# A minibinder for Trichoplax glutathione transferase

This site on glutathione transferase from Trichoplax mixes aromatic and aliphatic side chains with charged groups and exposed backbone. A binder has to cover the greasy surface without leaving polar groups short of partners. All structures and binding effects here come from computation, and none is an experimental result.

Target sequence: MPKYILHYLDIDARAELIRLILAYDDIHFKEILYSFEEWPTVKEKFPYETVPVLVMDGKEVAQSGAITRYLARVAGINGKTTTEKAMADMYVDTFIYDIVEKSYSFRLPALEPDEEKRKEKAQEFLKEKLIPFLDQLEELYKKNGGGPWFCGETFTYADLAYFRMVNNVHDLVMQVPTPHPHLQENYERTANIPRIAEYQKNKKQDRII

Starting binder, 70 residues: SKKELRAEERLMFAAIYLLIKSKKGKLTEEQEKRLDELIEEYAEIKGIDDIDEIIEELEEKAREFVKKFF

Predicted starting complex, target first:
Amino acid sequence: MPKYILHYLDIDARAELIRLILAYDDIHFKEILYSFEEWPTVKEKFPYETVPVLVMDGKEVAQSGAITRYLARVAGINGKTTTEKAMADMYVDTFIYDIVEKSYSFRLPALEPDEEKRKEKAQEFLKEKLIPFLDQLEELYKKNGGGPWFCGETFTYADLAYFRMVNNVHDLVMQVPTPHPHLQENYERTANIPRIAEYQKNKKQDRII
Amino acid sequence: SKKELRAEERLMFAAIYLLIKSKKGKLTEEQEKRLDELIEEYAEIKGIDDIDEIIEELEEKAREFVKKFF
Repeated sequence: MPKYILHYLDIDARAELIRLILAYDDIHFKEILYSFEEWPTVKEKFPYETVPVLVMDGKEVAQSGAITRYLARVAGINGKTTTEKAMADMYVDTFIYDIVEKSYSFRLPALEPDEEKRKEKAQEFLKEKLIPFLDQLEELYKKNGGGPWFCGETFTYADLAYFRMVNNVHDLVMQVPTPHPHLQENYERTANIPRIAEYQKNKKQDRII
Repeated sequence: SKKELRAEERLMFAAIYLLIKSKKGKLTEEQEKRLDELIEEYAEIKGIDDIDEIIEELEEKAREFVKKFF
């Protein structure tokens, strides 16, 4: 029996950081994926009628944030000190909720059908949110010793969350005019972790969002 | 009621097809036909003649889905 069962839709979205943490620590798990078409018929089986849900020893844990914090602790990548734990949580919440999830409103045609409005909103987000954020993040990273990780010498799930963010909003990041060499080095360092590289190579290509 | 449950089911599946279209860029011809049928059936069950009203409800349902799962 696998130690964990992960239930989700057949998309990246709120499960992708979960999957990255599981891959990083080589945690044995079973994944049960539902199509969008299946979801209405199965949703009543889950807490709050939502996914992701992680099942461990018959107990169901919902909420992607709770699941990622738990798995980061299991993998030993939630930070070594109380301060590092708080900083890692802050970075993850910023990357996932303030960047990735906020961008969906103009990246998904179902949410903004007008292509020209999507382009306009994307440029507004790039100029007013993403560029200033990355500029500030690069400077903070440099002031904090320049790496190798967001929490300094300690690799945490914040580094996986940054990797997730960059991959998710790649088209926007490619339009950023100012180089961020420390952030680029961080991204490449995470991408070259053997289990992360293997996960990315083998992951399902049609699950991108 | 049973009538309202059937309407909600159609709206939910129609919103799901919009999300599939967002993910894949387009629907197959069969999926487009099914989306049209779901919208027509929903309109008939609810007694709605205004297509703009149905589109607004569909978009709101899609937003709820994204907010909950994405």

Each round edits the parent sequence, the best binder so far, and is compared with it.

## Helix 1 and the target helix at F36

Round 1, F13->R, leaves predicted affinity about the same. Both side chains rest on target P40. Arginine adds a hydrogen bond to target T41, but contacts with target F36, A110 and D10 are lost elsewhere, perhaps offsetting it. The edit is not kept.

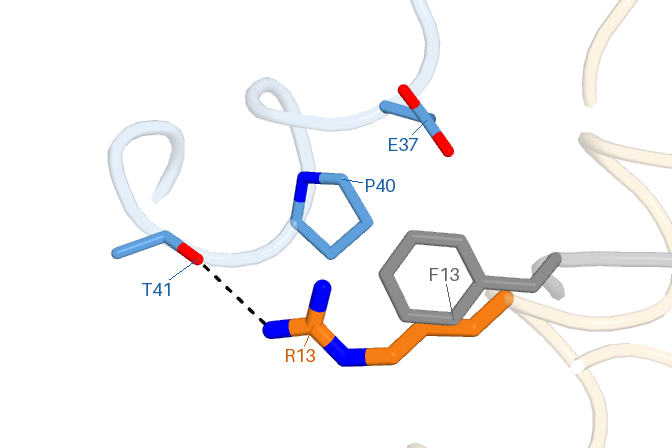
F13->R beside target E37, P40 and T41, with the old side chain gray, the new one orange and target residues blue. Throughout, dashed lines are the polar contacts of just the one model drawn; the text follows the consensus of the predictions, so the two can differ.

In round 2, Y17->E is predicted to boost binding greatly and is kept. Tyrosine's hydrogen bond to target E37 gives way to glutamate packing against target F36. The binder shifts, bringing its E9 into a salt bridge with target K43, so the gain may come from the new seating as a whole.

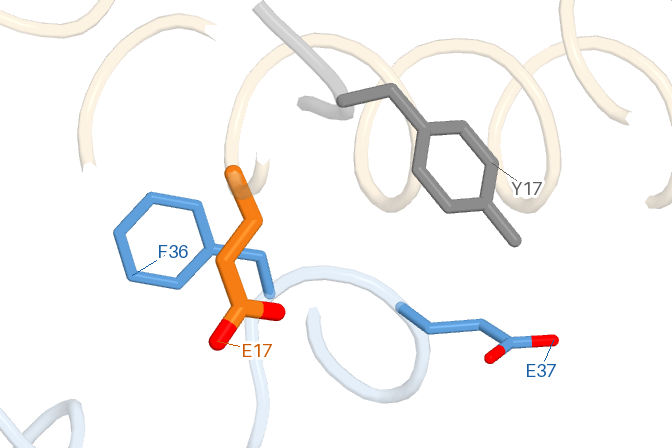
Y17->E beside target F36 and E37.

Round 3 tries R10->D, and predicted affinity decreases sharply. Arginine lies against target E37 and T41 and forms a salt bridge with E37. With aspartate, the binder cannot be placed reliably, plausibly because attraction becomes repulsion. The binder keeps R10.

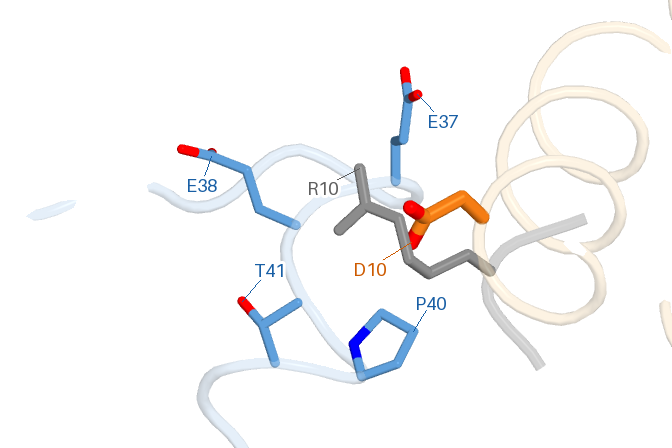
R10->D near target E37, E38, P40 and T41.

With F13->N in round 4, predicted affinity increases, and the edit carries forward. Phenylalanine spreads over target F36, W39 and P40, whereas asparagine touches F36 and hydrogen-bonds to its backbone. A well-placed polar group seems to be worth more here than broad coverage.

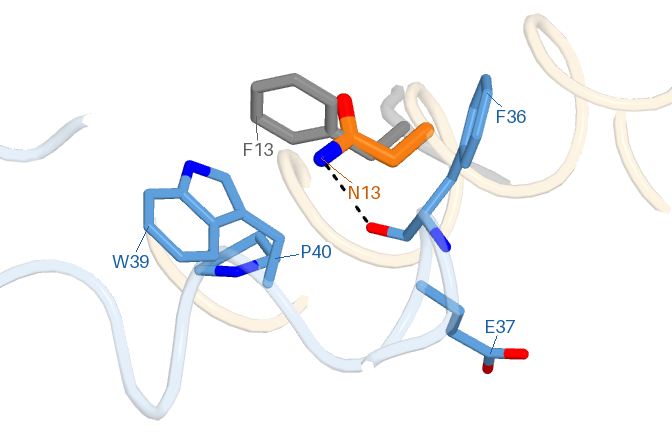
F13->N with target F36, E37, W39 and P40.

## The C-terminal pocket and the rim at P40

Round 5 combines F69->Y/F70->A, which is predicted to boost binding, and both edits are kept. Tyrosine still packs against target L9, W39 and T50 and adds a hydrogen bond to W39. Alanine gives up phenylalanine's hydrophobic pocket, which includes target I11, F36, Y104 and L108, and touches only target I209. Neither edit can be credited alone.

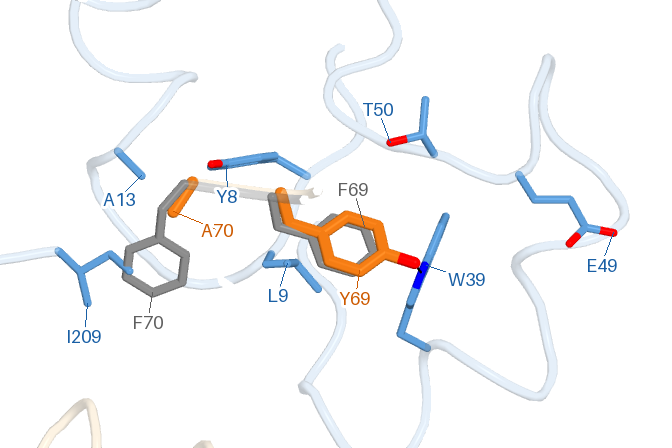
F69->Y/F70->A among target L9, W39, T50 and I209.

Round 6 makes R6->I, and predicted affinity increases, giving a new parent sequence. Arginine leans on target P40, while isoleucine only grazes P40 and T41. The contacts do not explain the gain.

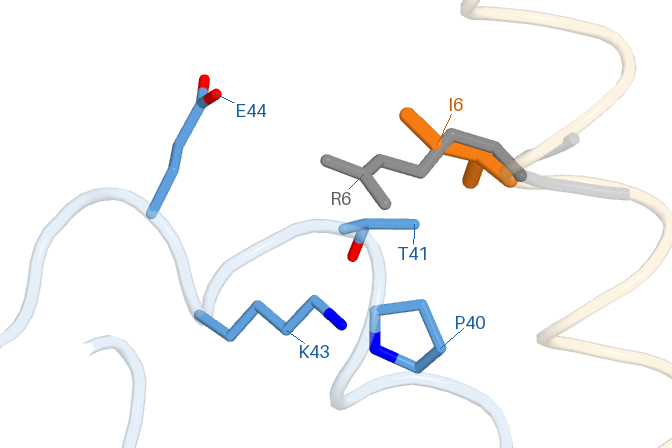
R6->I near target P40, T41, K43 and E44.

A70->W, in round 7, is predicted to diminish binding and is dropped. Tryptophan refills the pocket that alanine leaves open, and its backbone bonds to target R14. However, binder E17 and K21 lose their hydrogen bonds to the target backbone, suggesting that bulk here disturbs helix 1.

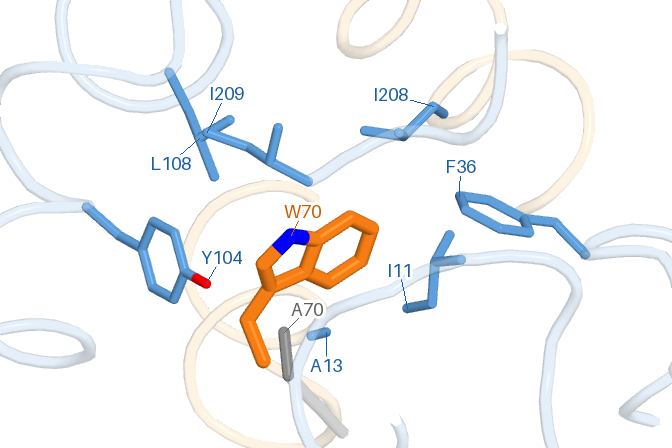
A70->W among target I11, F36, Y104 and L108.

Round 8 pairs I20->L/Y69->V, and predicted affinity decreases, so neither is kept. Leucine adds target F36 and A110 to the existing I209 contact. Valine keeps the backbone bond to target Y8 but loses tyrosine's contacts with target W39 and T50. The missing ring is a plausible cause, though the edits are not tested separately.

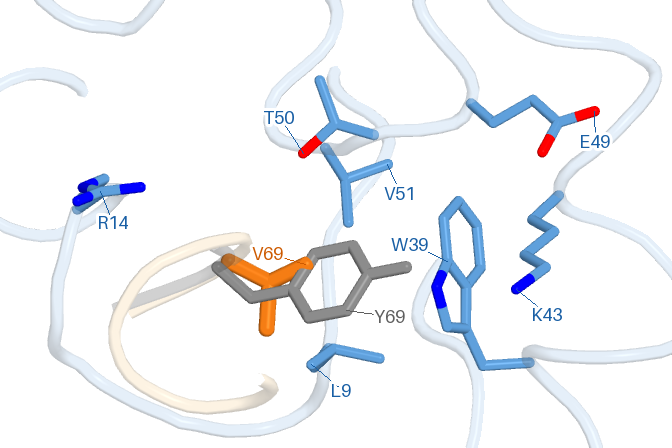
Y69->V with target L9, W39, T50 and V51.

## Helix 2 and the target loop at A110

In round 9, R34->P is predicted to diminish binding and is discarded. Arginine only brushes target E37, and proline makes no lasting contact. The cost may lie within binder helix 2, since proline lacks the amide hydrogen that helical bonding uses.

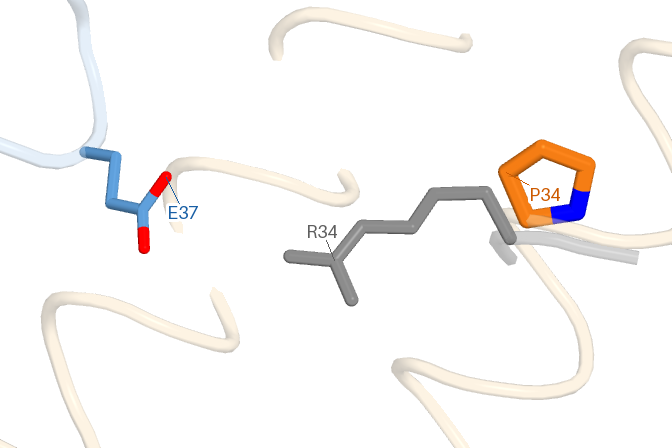
R34->P near target E37.

For A62->F in round 10, predicted affinity decreases steeply, and alanine stays. Alanine just reaches target A110 and L111, while phenylalanine presses on both and on I209. Binder E17 and K21 again lose their bonds to the target backbone, as if the ring wedges the partners out of register.

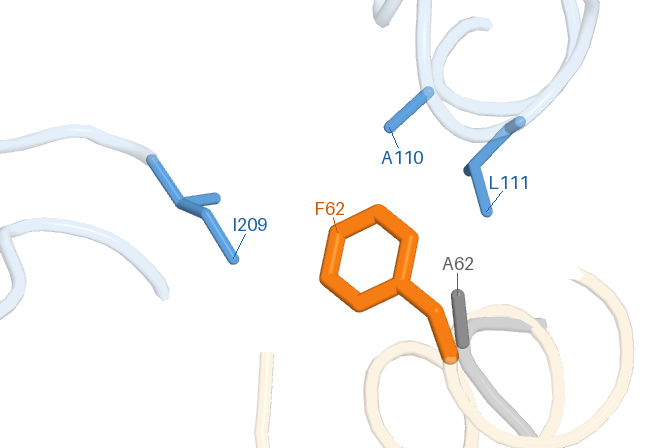
A62->F beside target A110, L111 and I209.

## Across the faces of helices 1 and 3

Round 11, E9->D, makes little difference to predicted affinity and is not adopted. The shorter acid still touches target P40 but loses the salt bridge to target K43, so that bridge appears dispensable.

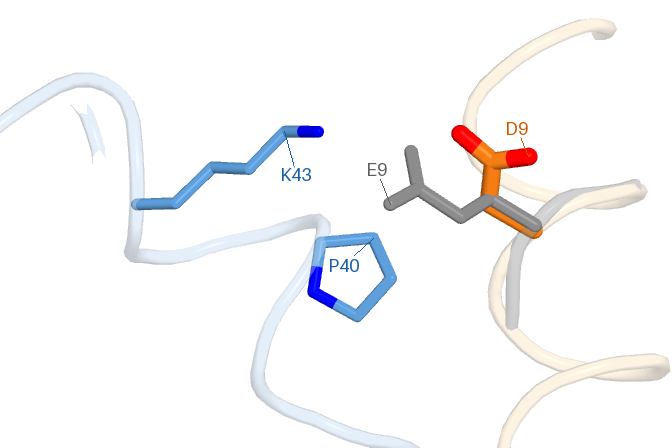
E9->D with target P40 and K43.

After V66->W in round 12, predicted affinity holds about level, and valine remains. Both residues contact target Y104 and L111, with tryptophan trading I209 for I11 and L108. This hydrophobic patch seems to accept a larger side chain without rewarding it.

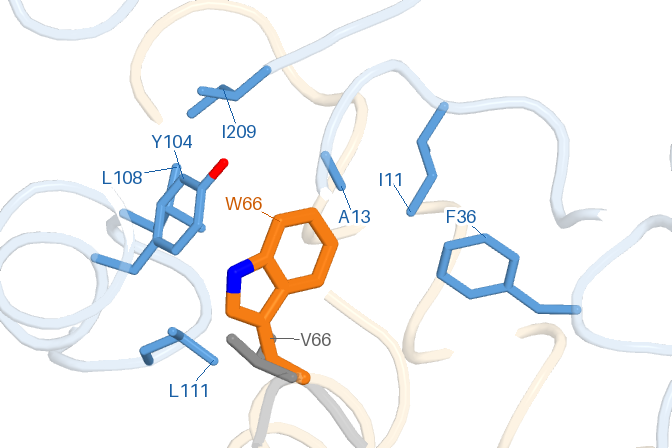
V66->W among target I11, Y104, L108 and L111.

Round 13, E17->F/A70->F, is predicted to diminish binding severely and is rejected. Binder F70 fills the pocket, while F17 lies on target E37 and lacks glutamate's bond to the target F36 backbone. The binder shifts, breaking the salt bridges from its K2 and E9 to target E44 and K43. Either edit could contribute.

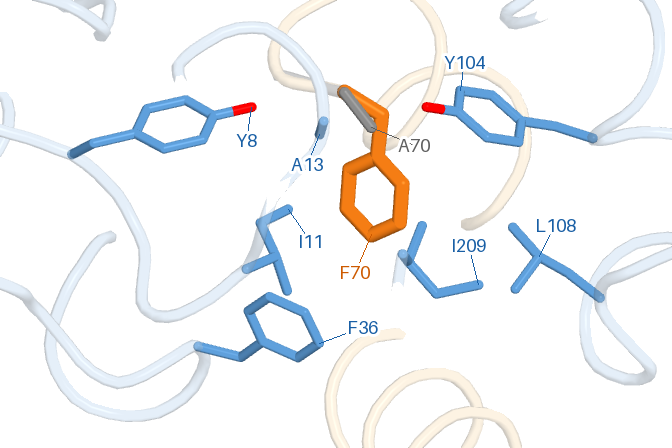
A70->F among target I11, F36, Y104 and L108.

With A62->G in round 14, predicted affinity is essentially unchanged, and the parent sequence stands. Glycine retains a faint contact with target L111 and loses the one with A110. Together with round 10, this suggests that staying small matters more here than packing.

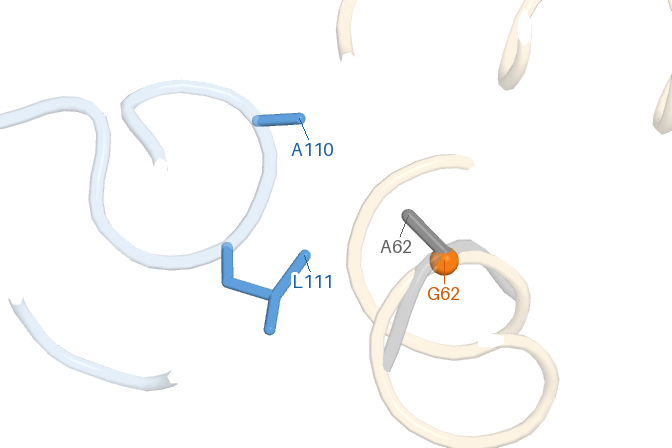
A62->G beside target A110 and L111.

Round 15 tries E17->L/A70->F, and predicted affinity decreases greatly, so both are dropped. Leucine loses glutamate's hold on target F36 and only skims E37, while binder F70 occupies the pocket. The binder shifts and loses the same salt bridges as in round 13. Given round 2, removing glutamate is a likely cause, but the shared A70->F prevents a firm assignment.

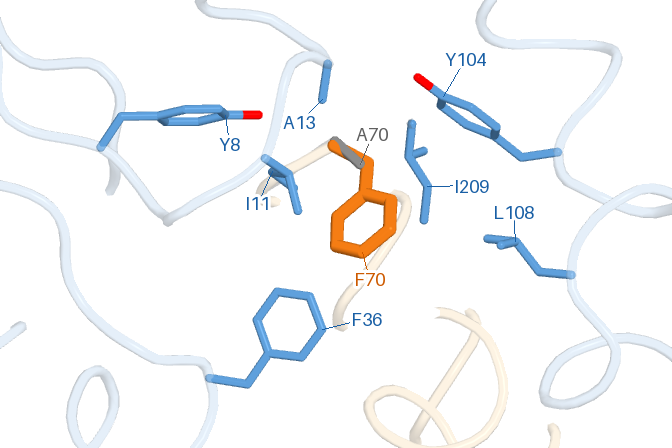
A70->F with target I11, F36, Y104 and I209.

R10->L, in round 16, is predicted to diminish binding heavily and is not kept. Leucine preserves packing against target E37, P40 and T41, but loses the salt bridge to E37 and the hydrogen bond to its backbone. Binder K2 also parts from target E44. With round 3, this points to arginine's polar head as the important feature.

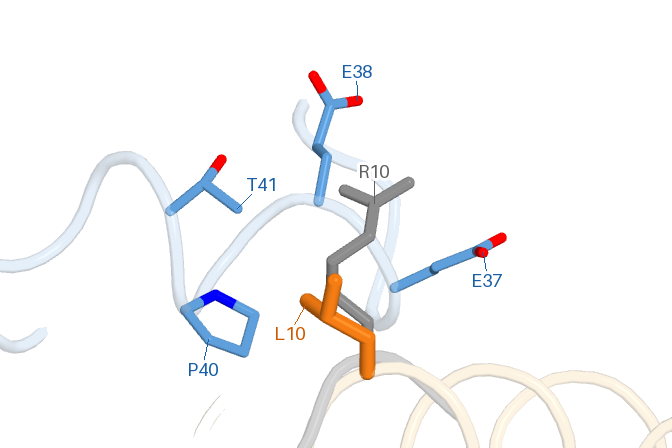
R10->L near target E37, E38, P40 and T41.

Round 17 makes K67->D, with no appreciable change in predicted affinity, and lysine is retained. Either residue bonds to target R14 through its own backbone, which probably explains why reversing the charge matters so little.

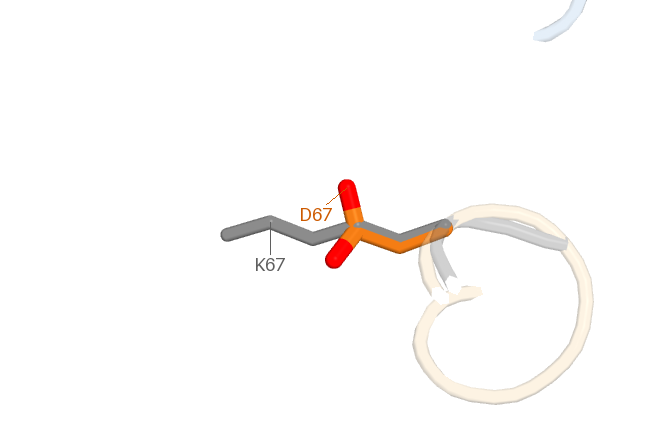
K67->D, with no target residue close enough to draw.

In round 18, E9->K is predicted to diminish binding and is set aside. Lysine still touches target P40 but cannot pair with K43, and binder R10 loses packing against target P40 and T41. Since aspartate loses the K43 bridge at no clear cost, the likelier problem is positive charge near a target lysine.

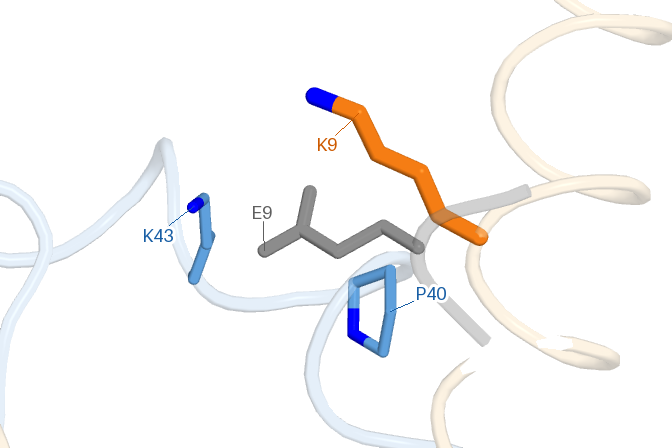
E9->K with target P40 and K43.

## The whole interface

The best design carries R6->I/F13->N/Y17->E/F69->Y/F70->A. Its predicted affinity is far higher than that of the starting binder, and its interface is modelled with confidence.

Final binder: SKKELIAEERLMNAAIELLIKSKKGKLTEEQEKRLDELIEEYAEIKGIDDIDEIIEELEEKAREFVKKYA

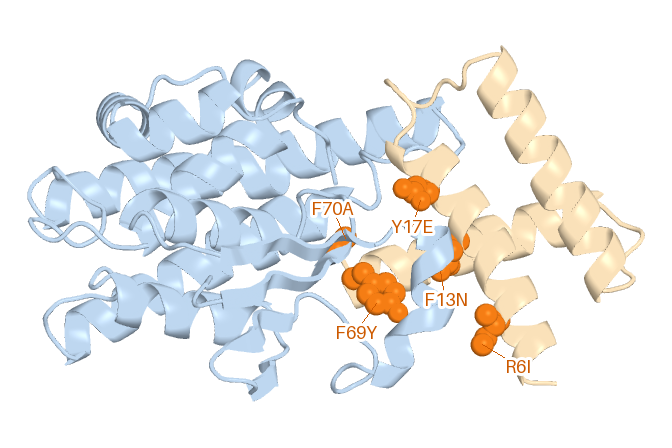
The final complex, with the target pale blue, the binder pale orange and side chains that differ from the start as orange spheres.

The predictions favor a polar face on binder helix 1: arginine at 10 to pair with target E37, and asparagine at 13 and glutamate at 17 to meet target F36 and its backbone. Binder position 9 accepts either acid. Isoleucine is favored over arginine at 6, for reasons that remain unclear.

At the binder's other end, they favor tyrosine at 69 against target W39, together with alanine at 70. Position 62 suits alanine or glycine, 66 accepts valine or tryptophan, and 67 tolerates either charge.

The changes to avoid, by these predictions, are an acid or leucine at 10, lysine at 9, proline at 34, and a large ring at 62 or 70. Hydrophobic residues at 17 and valine at 69 are also suspect, though the phenylalanine, leucine and valine variants appear only in paired edits. Extra hydrophobic contact is disfavored where it comes at the expense of helix 1's hydrogen bonds and salt bridges.